# Reading an antibody interface on a ParE-like toxin

The target is a ParE-like toxin domain from a bacterial type II toxin-antitoxin system. The site spans an exposed strand near its N-terminus, neighbouring helices and an acidic turn. The binder is an antibody Fv, numbered sequentially along each chain. All structures and binding effects here are computed rather than measured.

Target sequence: MRLLVTPTFARAVKKLHPRQKVELDEAVRIIAQDPGIGEAKVGDLAGVQVYKLRMANQLCLVAYRVMDADTVKLLMVGPHENFYRDLKRAES

Starting design: VH: QVQLVQSGAEVKKPGSSVKVSCKASGYDDYFYEYSWVRQAPGQGLEWIGGIIALFGLTNYNAKFQGRVTITVDKSTTTAYMELSSLRSEDTAVYFCARSAYIDDDDQDIVWGQGTTVTVSS VL: DIQMTQSPSSLSASVGDRVTITCKASQSVSNYLAWYQQKPGKAPKFLIYAASNLASGVPDRFSGSGSGTDFTLTISSLQPEDFATYFCQQRRKKPWTFGQGTKLEIK

Predicted complex (target, then binder):
């Protein structure tokens, strides 16, 4: 599995506490093993998948694209509140 | 400009192990993948394996599976490759290479200077 | 594993010549192809990423083209410092395999 990240995702990860990074690492391993696990989005976000996790006991989302059979691109990570608004803005 | 500085040359006996280090000079973030590539005398380049630093996720060429271990120490920005059960055909220059996995391309690939490993009786 | 085959294995040319080296993949690698230059006793030097983009600091006499299985590295006007061995590498699927190399020699 080839793994890519956006600058948006990279900036968000830099702000995470070490424990949150460990929780994110586990979510990324799950996505890499089964890229179809996320909820497929439609409309303006067609082609985007979203995976739910808890980081520091807060509901968070990871948005990603399955670029091909061997490549996943991580788009954004953060709290559920305003996530889709911010994602649409980052992906425009 | 980031440089990758590798540990010095090694002379090893068959059946032993070698551990080569690769230190990134300057700031190195979690968003890099470190690869190890070797080149036997007069031969081409062979990808051994790599590690995605952020996730600790390793991939090994099947040829080396079971004999190679790749690790990273995030606190010192140093990657390591350990190759065990050495044979004479493992005599080669071992390179580390670092690539970014930000924004869909591998546009920032940097190589270490290489570490000569000689396996002889 | 994806096999990468370069042609030619060696090439003699003069300063000022246009040189073309090809690389063929055993299956599609999309544009996930890199080119490297290596001089004797040195580490490979990164030249081209994503099949056609020049790495930072690479002279514009180097260019890459192709997609899928067939790729080309071109040197438009050969300089004395360009005599080296050139490798392609696919980066689509691990293991990230290399071509066998093309040695470019001075005529």
């Amino acid at each position: 599995m080839r793994l890519l990240v956006t600058p948006t995702f990279a900036r968000a990860v830099k702000k995470l506490h070490p424990r949150q990074k460990v929780e994110l690492d586990e979510a990324v391993r799950i996505i890499a093993q089964d890229p179809g696990i996320g909820e497929a989005k439609v409309g303006d976000l067609a082609g985007v998948q979203v995976y739910k996790l808890r980081m520091a006991n807060q509901l968070c989302l990871v948005a990603y694209r399955v670029m091909d059979a061997d490549t996943v691109k991580l788009l954004m990570v953060g709290p559920h509140e305003n996530f889709y608004r911010d994602l649409k803005r980052a992906e425009s | 400009q980031v440089q990758l500085v590798q540990s010095g040359a090694e002379v090893k006996k068959p059946g032993s192990s070698v551990k080569v280090s690769c230190k990134a000079s300057g700031y190195d973030d979690y968003f890099y993948e470190y690869s190890w590539v070797r080149q036997a005398p007069g031969q081409g380049l062979e990808w051994i394996g790599g590690i995605i630093a952020l996730f600790g996720l390793t991939n090994y060429n099947a040829k080396f599976q079971g004999r190679v271990t790749i690790t990273v120490d995030k606190s010192t920005t140093t990657a390591y490759m350990e190759l065990s059960s050495l044979r004479s055909e493992d005599t080669a220059v071992y390179f580390c290479a670092r690539s970014a996995y930000i924004d869909d391309d591998d546009q920032d690939i940097v190589w270490g200077q290489g570490t000569t490993v000689t396996v002889s009786s | 594993d994806i096999q990468m085959t370069q042609s030619p294995s060696s090439l003699s040319a003069s300063v000022g010549d246009r040189v073309t080296i090809t690389c063929k993949a055993s299956q599609s690698v999309s544009n996930y192809l890199a080119w490297y230059q290596q001089k004797p006793g040195k580490a490979p030097k990164f030249l081209i990423y994503a099949a056609s983009n020049l790495a930072s600091g690479v002279p514009d006499r180097f260019s890459g083209s192709g997609s899928g299985t067939d790729f080309t590295l071109t040197i438009s006007s050969l300089q004395p410092e360009d005599f080296a061995t050139y490798f392609c590498q696919q980066r689509r699927k691990k293991p990230w395999t290399f071509g066998q190399g093309t040695k470019l020699e001075i005529k």

In the starting model, heavy CDR3 runs along the target strand at Leu4 and Val5. Heavy CDR1 and CDR2 lean against the helices, while the light chain meets target Arg2, Asp68 and Asp70. Each variant carries one swap and is compared with the baseline, the best design up to that point.

## Heavy Y101L

The predicted outcome of heavy Y101L is better engagement of the target. The tyrosine rests against target Leu4 and Val5; leucine gives up that packing but keeps the main-chain hydrogen bond with Val5. Elsewhere, heavy Leu54 gains a backbone hydrogen bond to target Lys21, although heavy Lys74 also approaches that like charge. Removing the ring may let the antibody seat differently. This variant becomes the baseline.

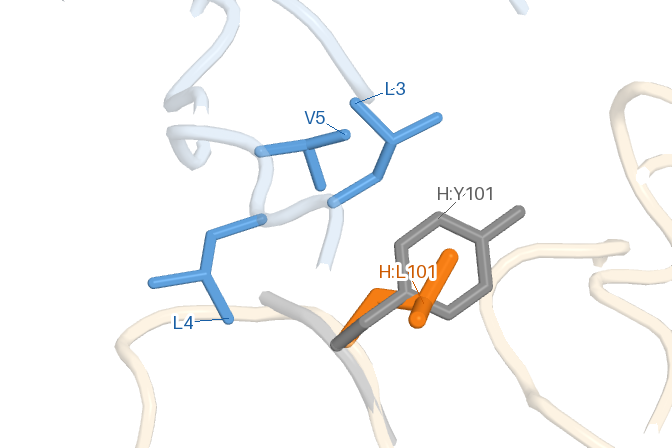
Heavy Y101L beside target Leu3, Leu4 and Val5, with the old side chain gray, the new one orange and target residues blue. Here and below, any dashes link polar atoms that lie close in one sampled model; the description keeps to bonds found in a majority of the models.

## Heavy D104E

Modelled binding after heavy D104E remains comparable. Aspartate touches target Leu4, whereas the longer glutamate finds no lasting partner. Light Tyr32 meanwhile gains a hydrogen bond to target Asp68. These changes may offset each other or simply matter little, and the baseline keeps aspartate.

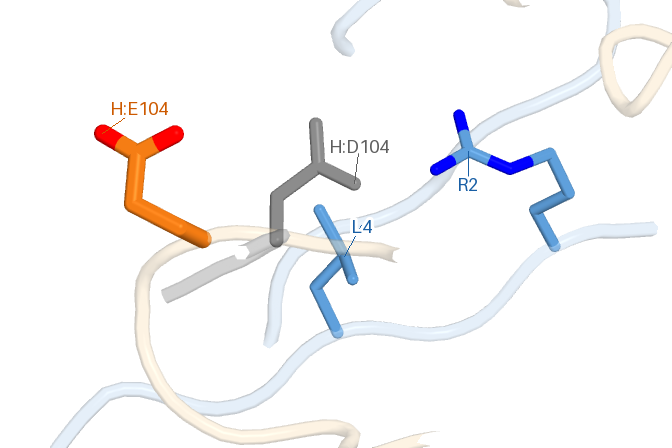
Heavy D104E with target Arg2 and Leu4.

## Heavy L54A

With heavy L54A, the antibody is predicted to bind far more strongly than the baseline. Alanine retains the backbone hydrogen bond to target Lys21 while shedding leucine's packing against it. Light Arg92 now rests on target Asp68, while heavy Phe55 and Asp104 release target Asp25 and Leu4, respectively. A small side chain probably fits more comfortably this close to the helix. The swap joins Y101L in the baseline.

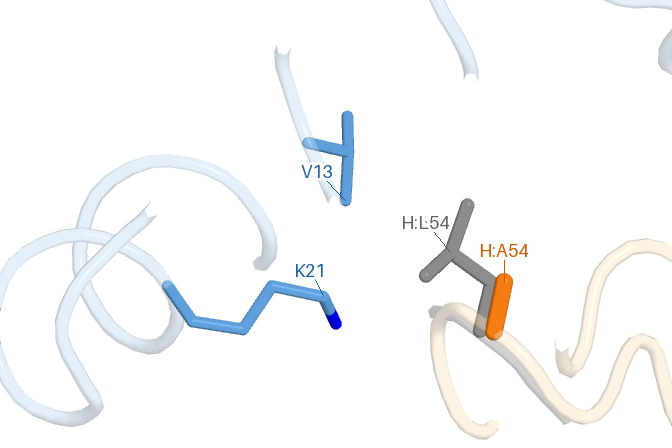
Heavy L54A with target Val13 and Lys21.

## Heavy L57V

The model suggests that heavy L57V hinders recognition of the target. Leucine lies against target Arg29; valine keeps that contact and adds target Leu3. Heavy Asp104 regains target Leu4, but heavy Phe55 loses Leu3. The shorter, beta-branched side chain may disturb how that nearby ring sits, and leucine stays.

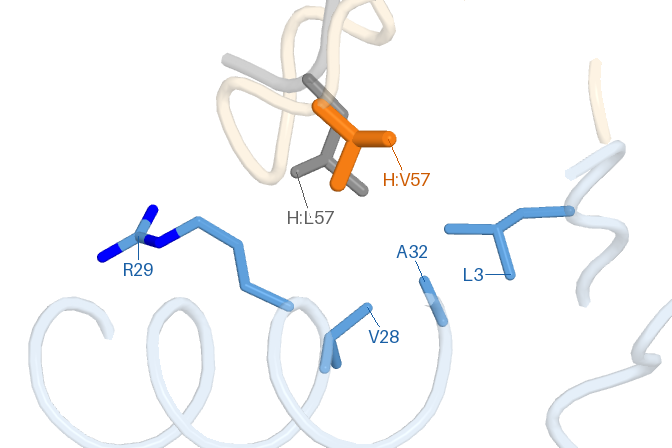
Heavy L57V with target Leu3, Val28, Arg29 and Ala32.

## Heavy T58P

Against this target, the heavy T58P variant is a worse predicted binder than the baseline. Neither residue makes a persistent target contact, so the effect is presumably indirect, with proline constraining the CDR2 backbone. The heavy-chain aromatics pick up some packing, but heavy Ala54 loses its hydrogen bond to target Lys21. Threonine is retained.

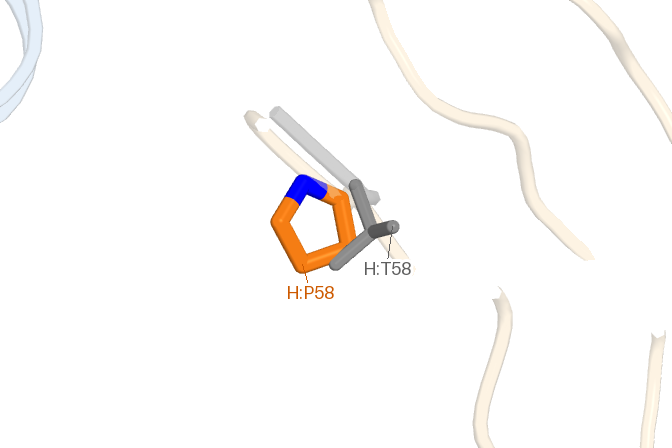
Heavy T58P, with no target residue near enough to be drawn.

## Heavy F55L

The heavy F55L variant shows sharply reduced binding in the model. Phenylalanine covers a hydrophobic patch formed by target Leu3, Phe9, Val28 and Leu74. Leucine keeps only Val28 of these, adding contact with target Asp25 and a backbone hydrogen bond to Arg29. The heavy Ala54 hydrogen bond also goes. Hydrophobicity alone seems insufficient without the ring's reach, and the swap is dropped.

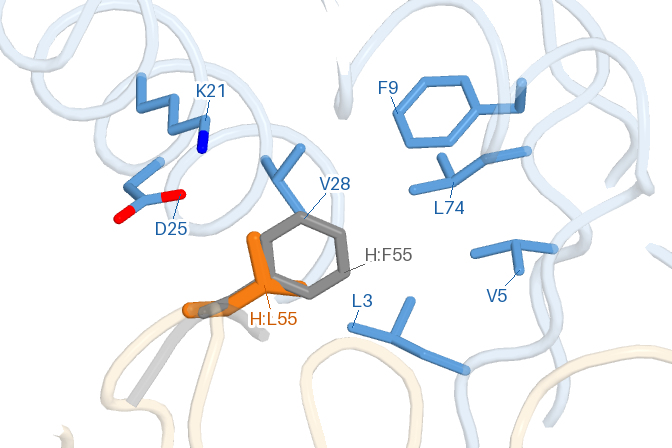
Heavy F55L among target Leu3, Phe9, Asp25, Val28 and Leu74.

## Heavy I102L

For engagement of the target, the computed outcome of heavy I102L is essentially no change. Both isomers sit against target Val5 and Pro7, suggesting that this nonpolar surface is indifferent to where the side chain branches. Isoleucine remains in the baseline.

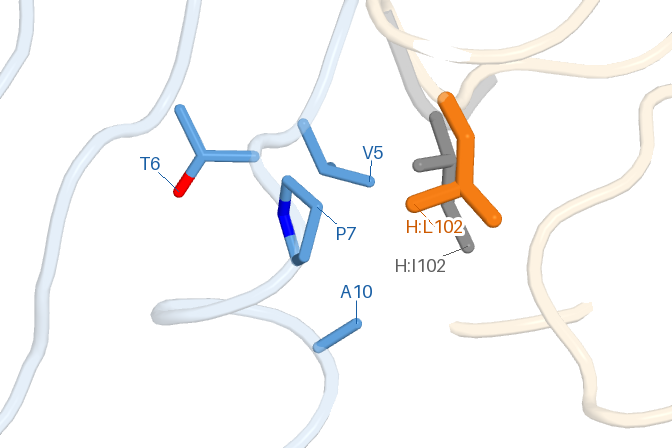
Heavy I102L with target Val5, Thr6, Pro7 and Ala10.

## Heavy A54Y

Predicted binding deteriorates greatly after heavy A54Y. Tyrosine presses against target Val13 and Lys21, but the backbone hydrogen bond to Lys21 disappears, and heavy Phe31 loses target Lys14. A new salt bridge from heavy Lys74 to target Asp25 does not compensate. Taken with the leucine result, this suggests there is little room for bulk here. Alanine stays.

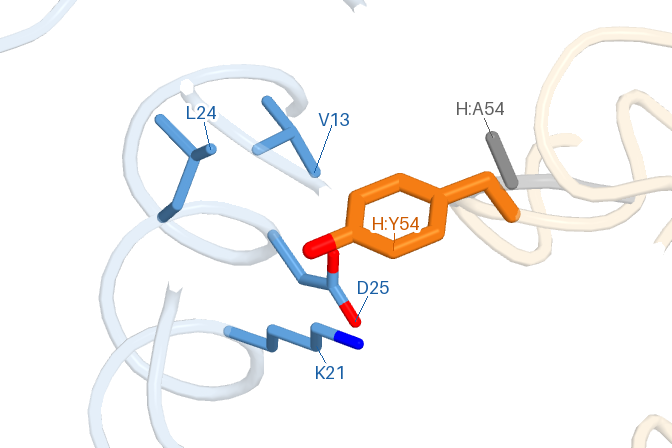
Heavy A54Y with target Val13, Lys21, Leu24 and Asp25.

## Heavy L101Y

With heavy L101Y, which restores the starting residue, the antibody is expected to bind far more weakly than the baseline. Tyrosine recovers its packing on target Leu4 and Val5 and keeps the main-chain hydrogen bond, while heavy Phe55 again touches target Asp25. The contacts do not explain the penalty. Leucine is nevertheless preferred with either leucine or alanine at heavy position 54, and it is kept.

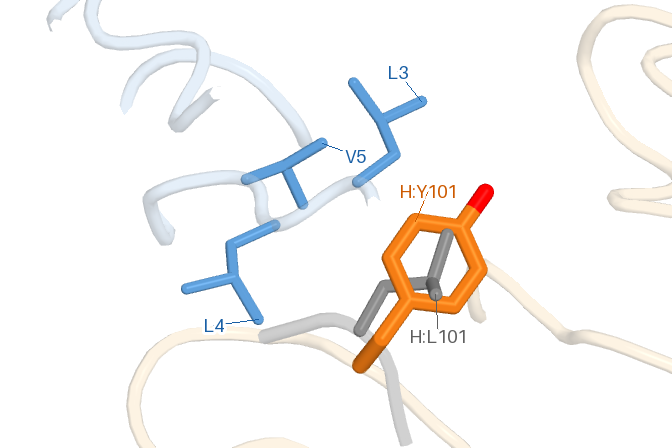
Heavy L101Y with target Leu3, Leu4 and Val5.

## Heavy F55E

The model suggests that heavy F55E severely hinders recognition. Glutamate still touches target Val28 and gains a backbone hydrogen bond to Arg29, but abandons Leu3, Phe9 and Leu74. Its carboxylate also lands beside target Asp25, probably adding repulsion to the lost hydrophobic packing. Surrounding contacts shift, with heavy Ala54 losing its hydrogen bond. The baseline is unchanged.

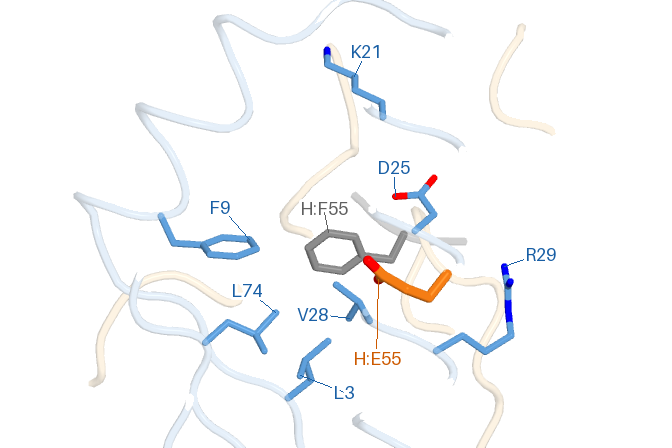
Heavy F55E among target Leu3, Phe9, Asp25, Val28, Arg29 and Leu74.

## Heavy L57K

For this target, the heavy L57K variant is a far worse predicted binder than the baseline. Leucine rests on target Arg29, so lysine could bring two positive charges together. That remains a guess, because the model cannot place this variant reliably on the target. Leucine is retained.

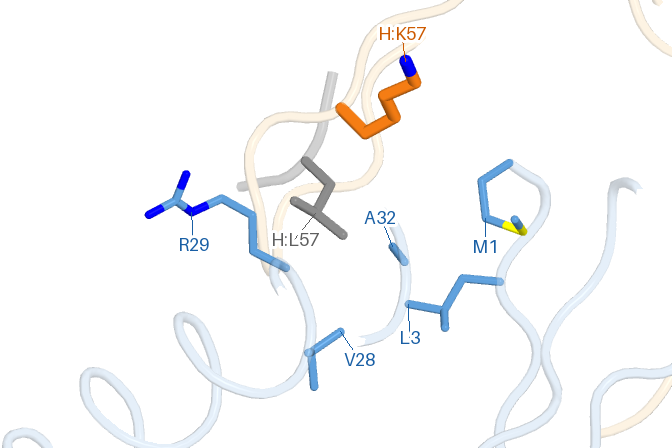
Heavy L57K with target Met1, Leu3, Val28, Arg29 and Ala32.

## Light K93N

The light K93N variant shows much lower computed binding. Lysine lies against target Asp70; asparagine preserves that contact and adds a hydrogen bond, while heavy Tyr30 gains target Val13 and Lys21. These gains do not account for the result. Losing a positive charge beside the acidic turn is a plausible cause, and lysine stays.

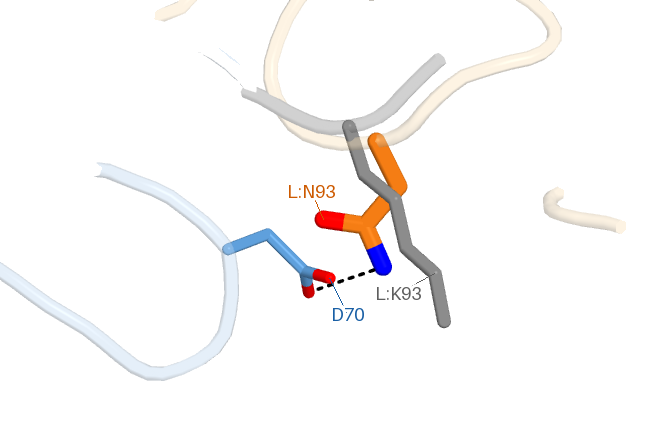
Light K93N with target Asp70.

## Heavy I102V

The modelled outcome of heavy I102V is no appreciable change in engagement. Valine is one carbon smaller yet still reaches target Val5 and Pro7. Isoleucine, leucine and valine thus appear interchangeable here, and the baseline keeps isoleucine.

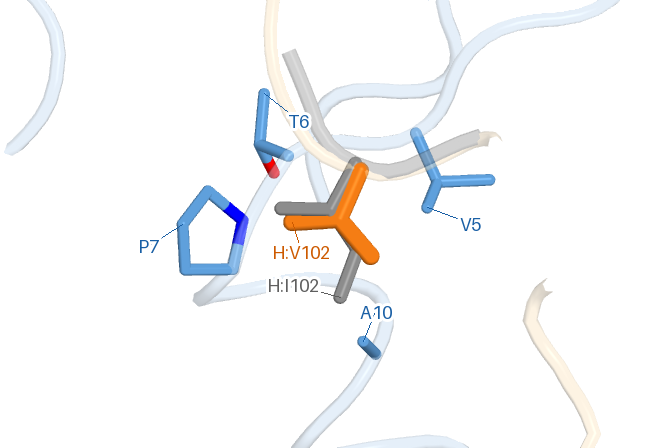
Heavy I102V with target Val5, Thr6, Pro7 and Ala10.

## Light R92N

Expected binding deteriorates after light R92N. Arginine lies along target Asp68 and forms a salt bridge with it, whereas the short, neutral asparagine only grazes target Arg2, Asp68 and Thr71. The heavy-chain aromatics gain some packing, but the heavy Ala54 hydrogen bond is lost. Charge pairing again seems to matter at this turn, and arginine is kept.

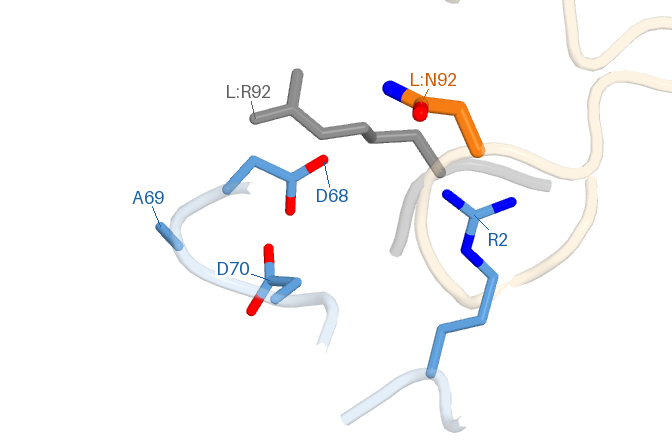
Light R92N with target Arg2, Asp68, Ala69 and Asp70.

## Heavy F31Y

With heavy F31Y, the antibody is predicted to bind much more weakly than the baseline. Phenylalanine nestles among target Val5, Ala10, Val13 and Lys14. Tyrosine exchanges Lys14 for Phe9, and heavy Ala54 loses its hydrogen bond to target Lys21. The added hydroxyl may be hard to accommodate on this mostly nonpolar surface. The swap is not carried forward.

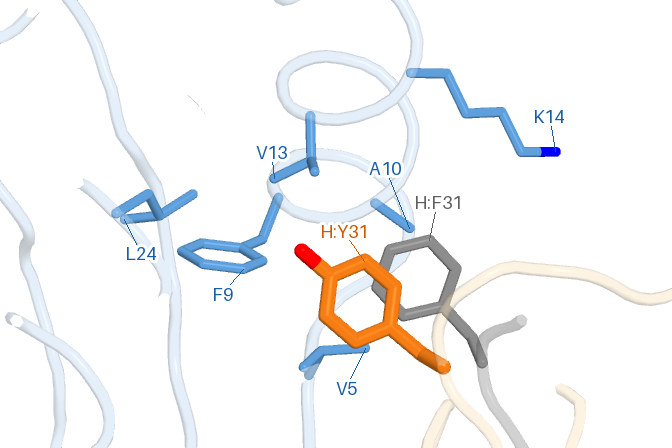
Heavy F31Y among target Val5, Phe9, Ala10, Val13 and Lys14.

## Heavy F55M

The model suggests that heavy F55M greatly impairs recognition. Methionine holds target Leu3 and Val28 but misses Phe9 and Leu74, instead touching Asp25 and making a backbone hydrogen bond to Arg29. Heavy Ala54 again loses its hydrogen bond, and light Arg92 loses its packing on target Asp68. A flexible chain apparently cannot stand in for the flat ring, so phenylalanine stays.

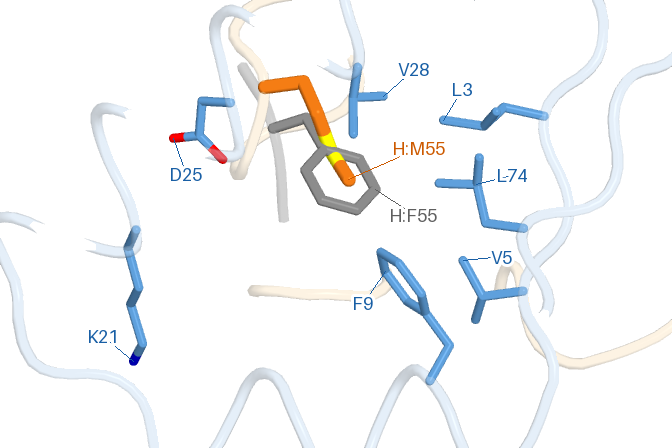
Heavy F55M among target Leu3, Phe9, Asp25, Val28 and Leu74.

## The design with heavy Y101L and L54A

The best design carries heavy Y101L and L54A. It is predicted to bind far better than the starting antibody, with moderate confidence in the modelled interface.

Final design: VH: QVQLVQSGAEVKKPGSSVKVSCKASGYDDYFYEYSWVRQAPGQGLEWIGGIIAAFGLTNYNAKFQGRVTITVDKSTTTAYMELSSLRSEDTAVYFCARSALIDDDDQDIVWGQGTTVTVSS VL: DIQMTQSPSSLSASVGDRVTITCKASQSVSNYLAWYQQKPGKAPKFLIYAASNLASGVPDRFSGSGSGTDFTLTISSLQPEDFATYFCQQRRKKPWTFGQGTKLEIK

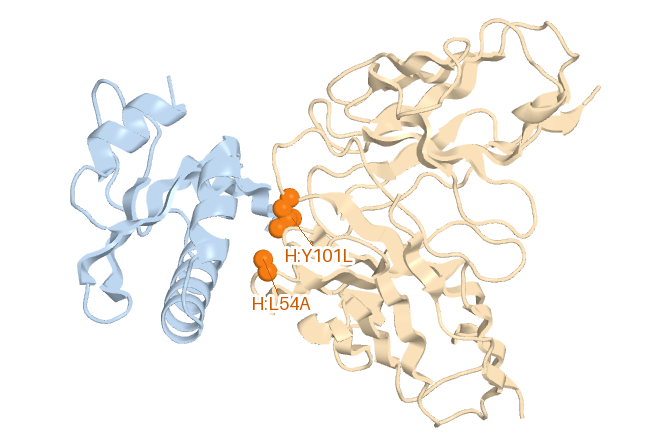
The whole final complex, with the target pale blue, the binder pale orange and the side chains changed by heavy Y101L and L54A as orange spheres.

## What this target wants from a binder

The predictions favor two phenylalanine anchors: heavy Phe55 on target Leu3, Phe9, Val28 and Leu74, and heavy Phe31 on target Val5, Ala10, Val13 and Lys14. Nearby, they prefer a small alanine at heavy position 54, with its backbone hydrogen bond to target Lys21, and leucine at heavy position 57 against target Arg29.

Along the strand, heavy Leu101 and Asp103 pair with the backbone of target Val5, and heavy position 102 accepts any of the branched aliphatic side chains. At the acidic turn, the models favor positive light Arg92 and Lys93 facing target Asp68 and Asp70.

On the heavy chain, the predictions argue against removing the ring at 55, adding a hydroxyl at 31, bulk at 54, tyrosine at 101, valine or lysine at 57, and proline at 58. On the light chain, they disfavor replacing either of those positive residues with asparagine. Extra contact alone is a poor guide here, since both retained swaps shrink a side chain and give up packing while preserving a backbone hydrogen bond.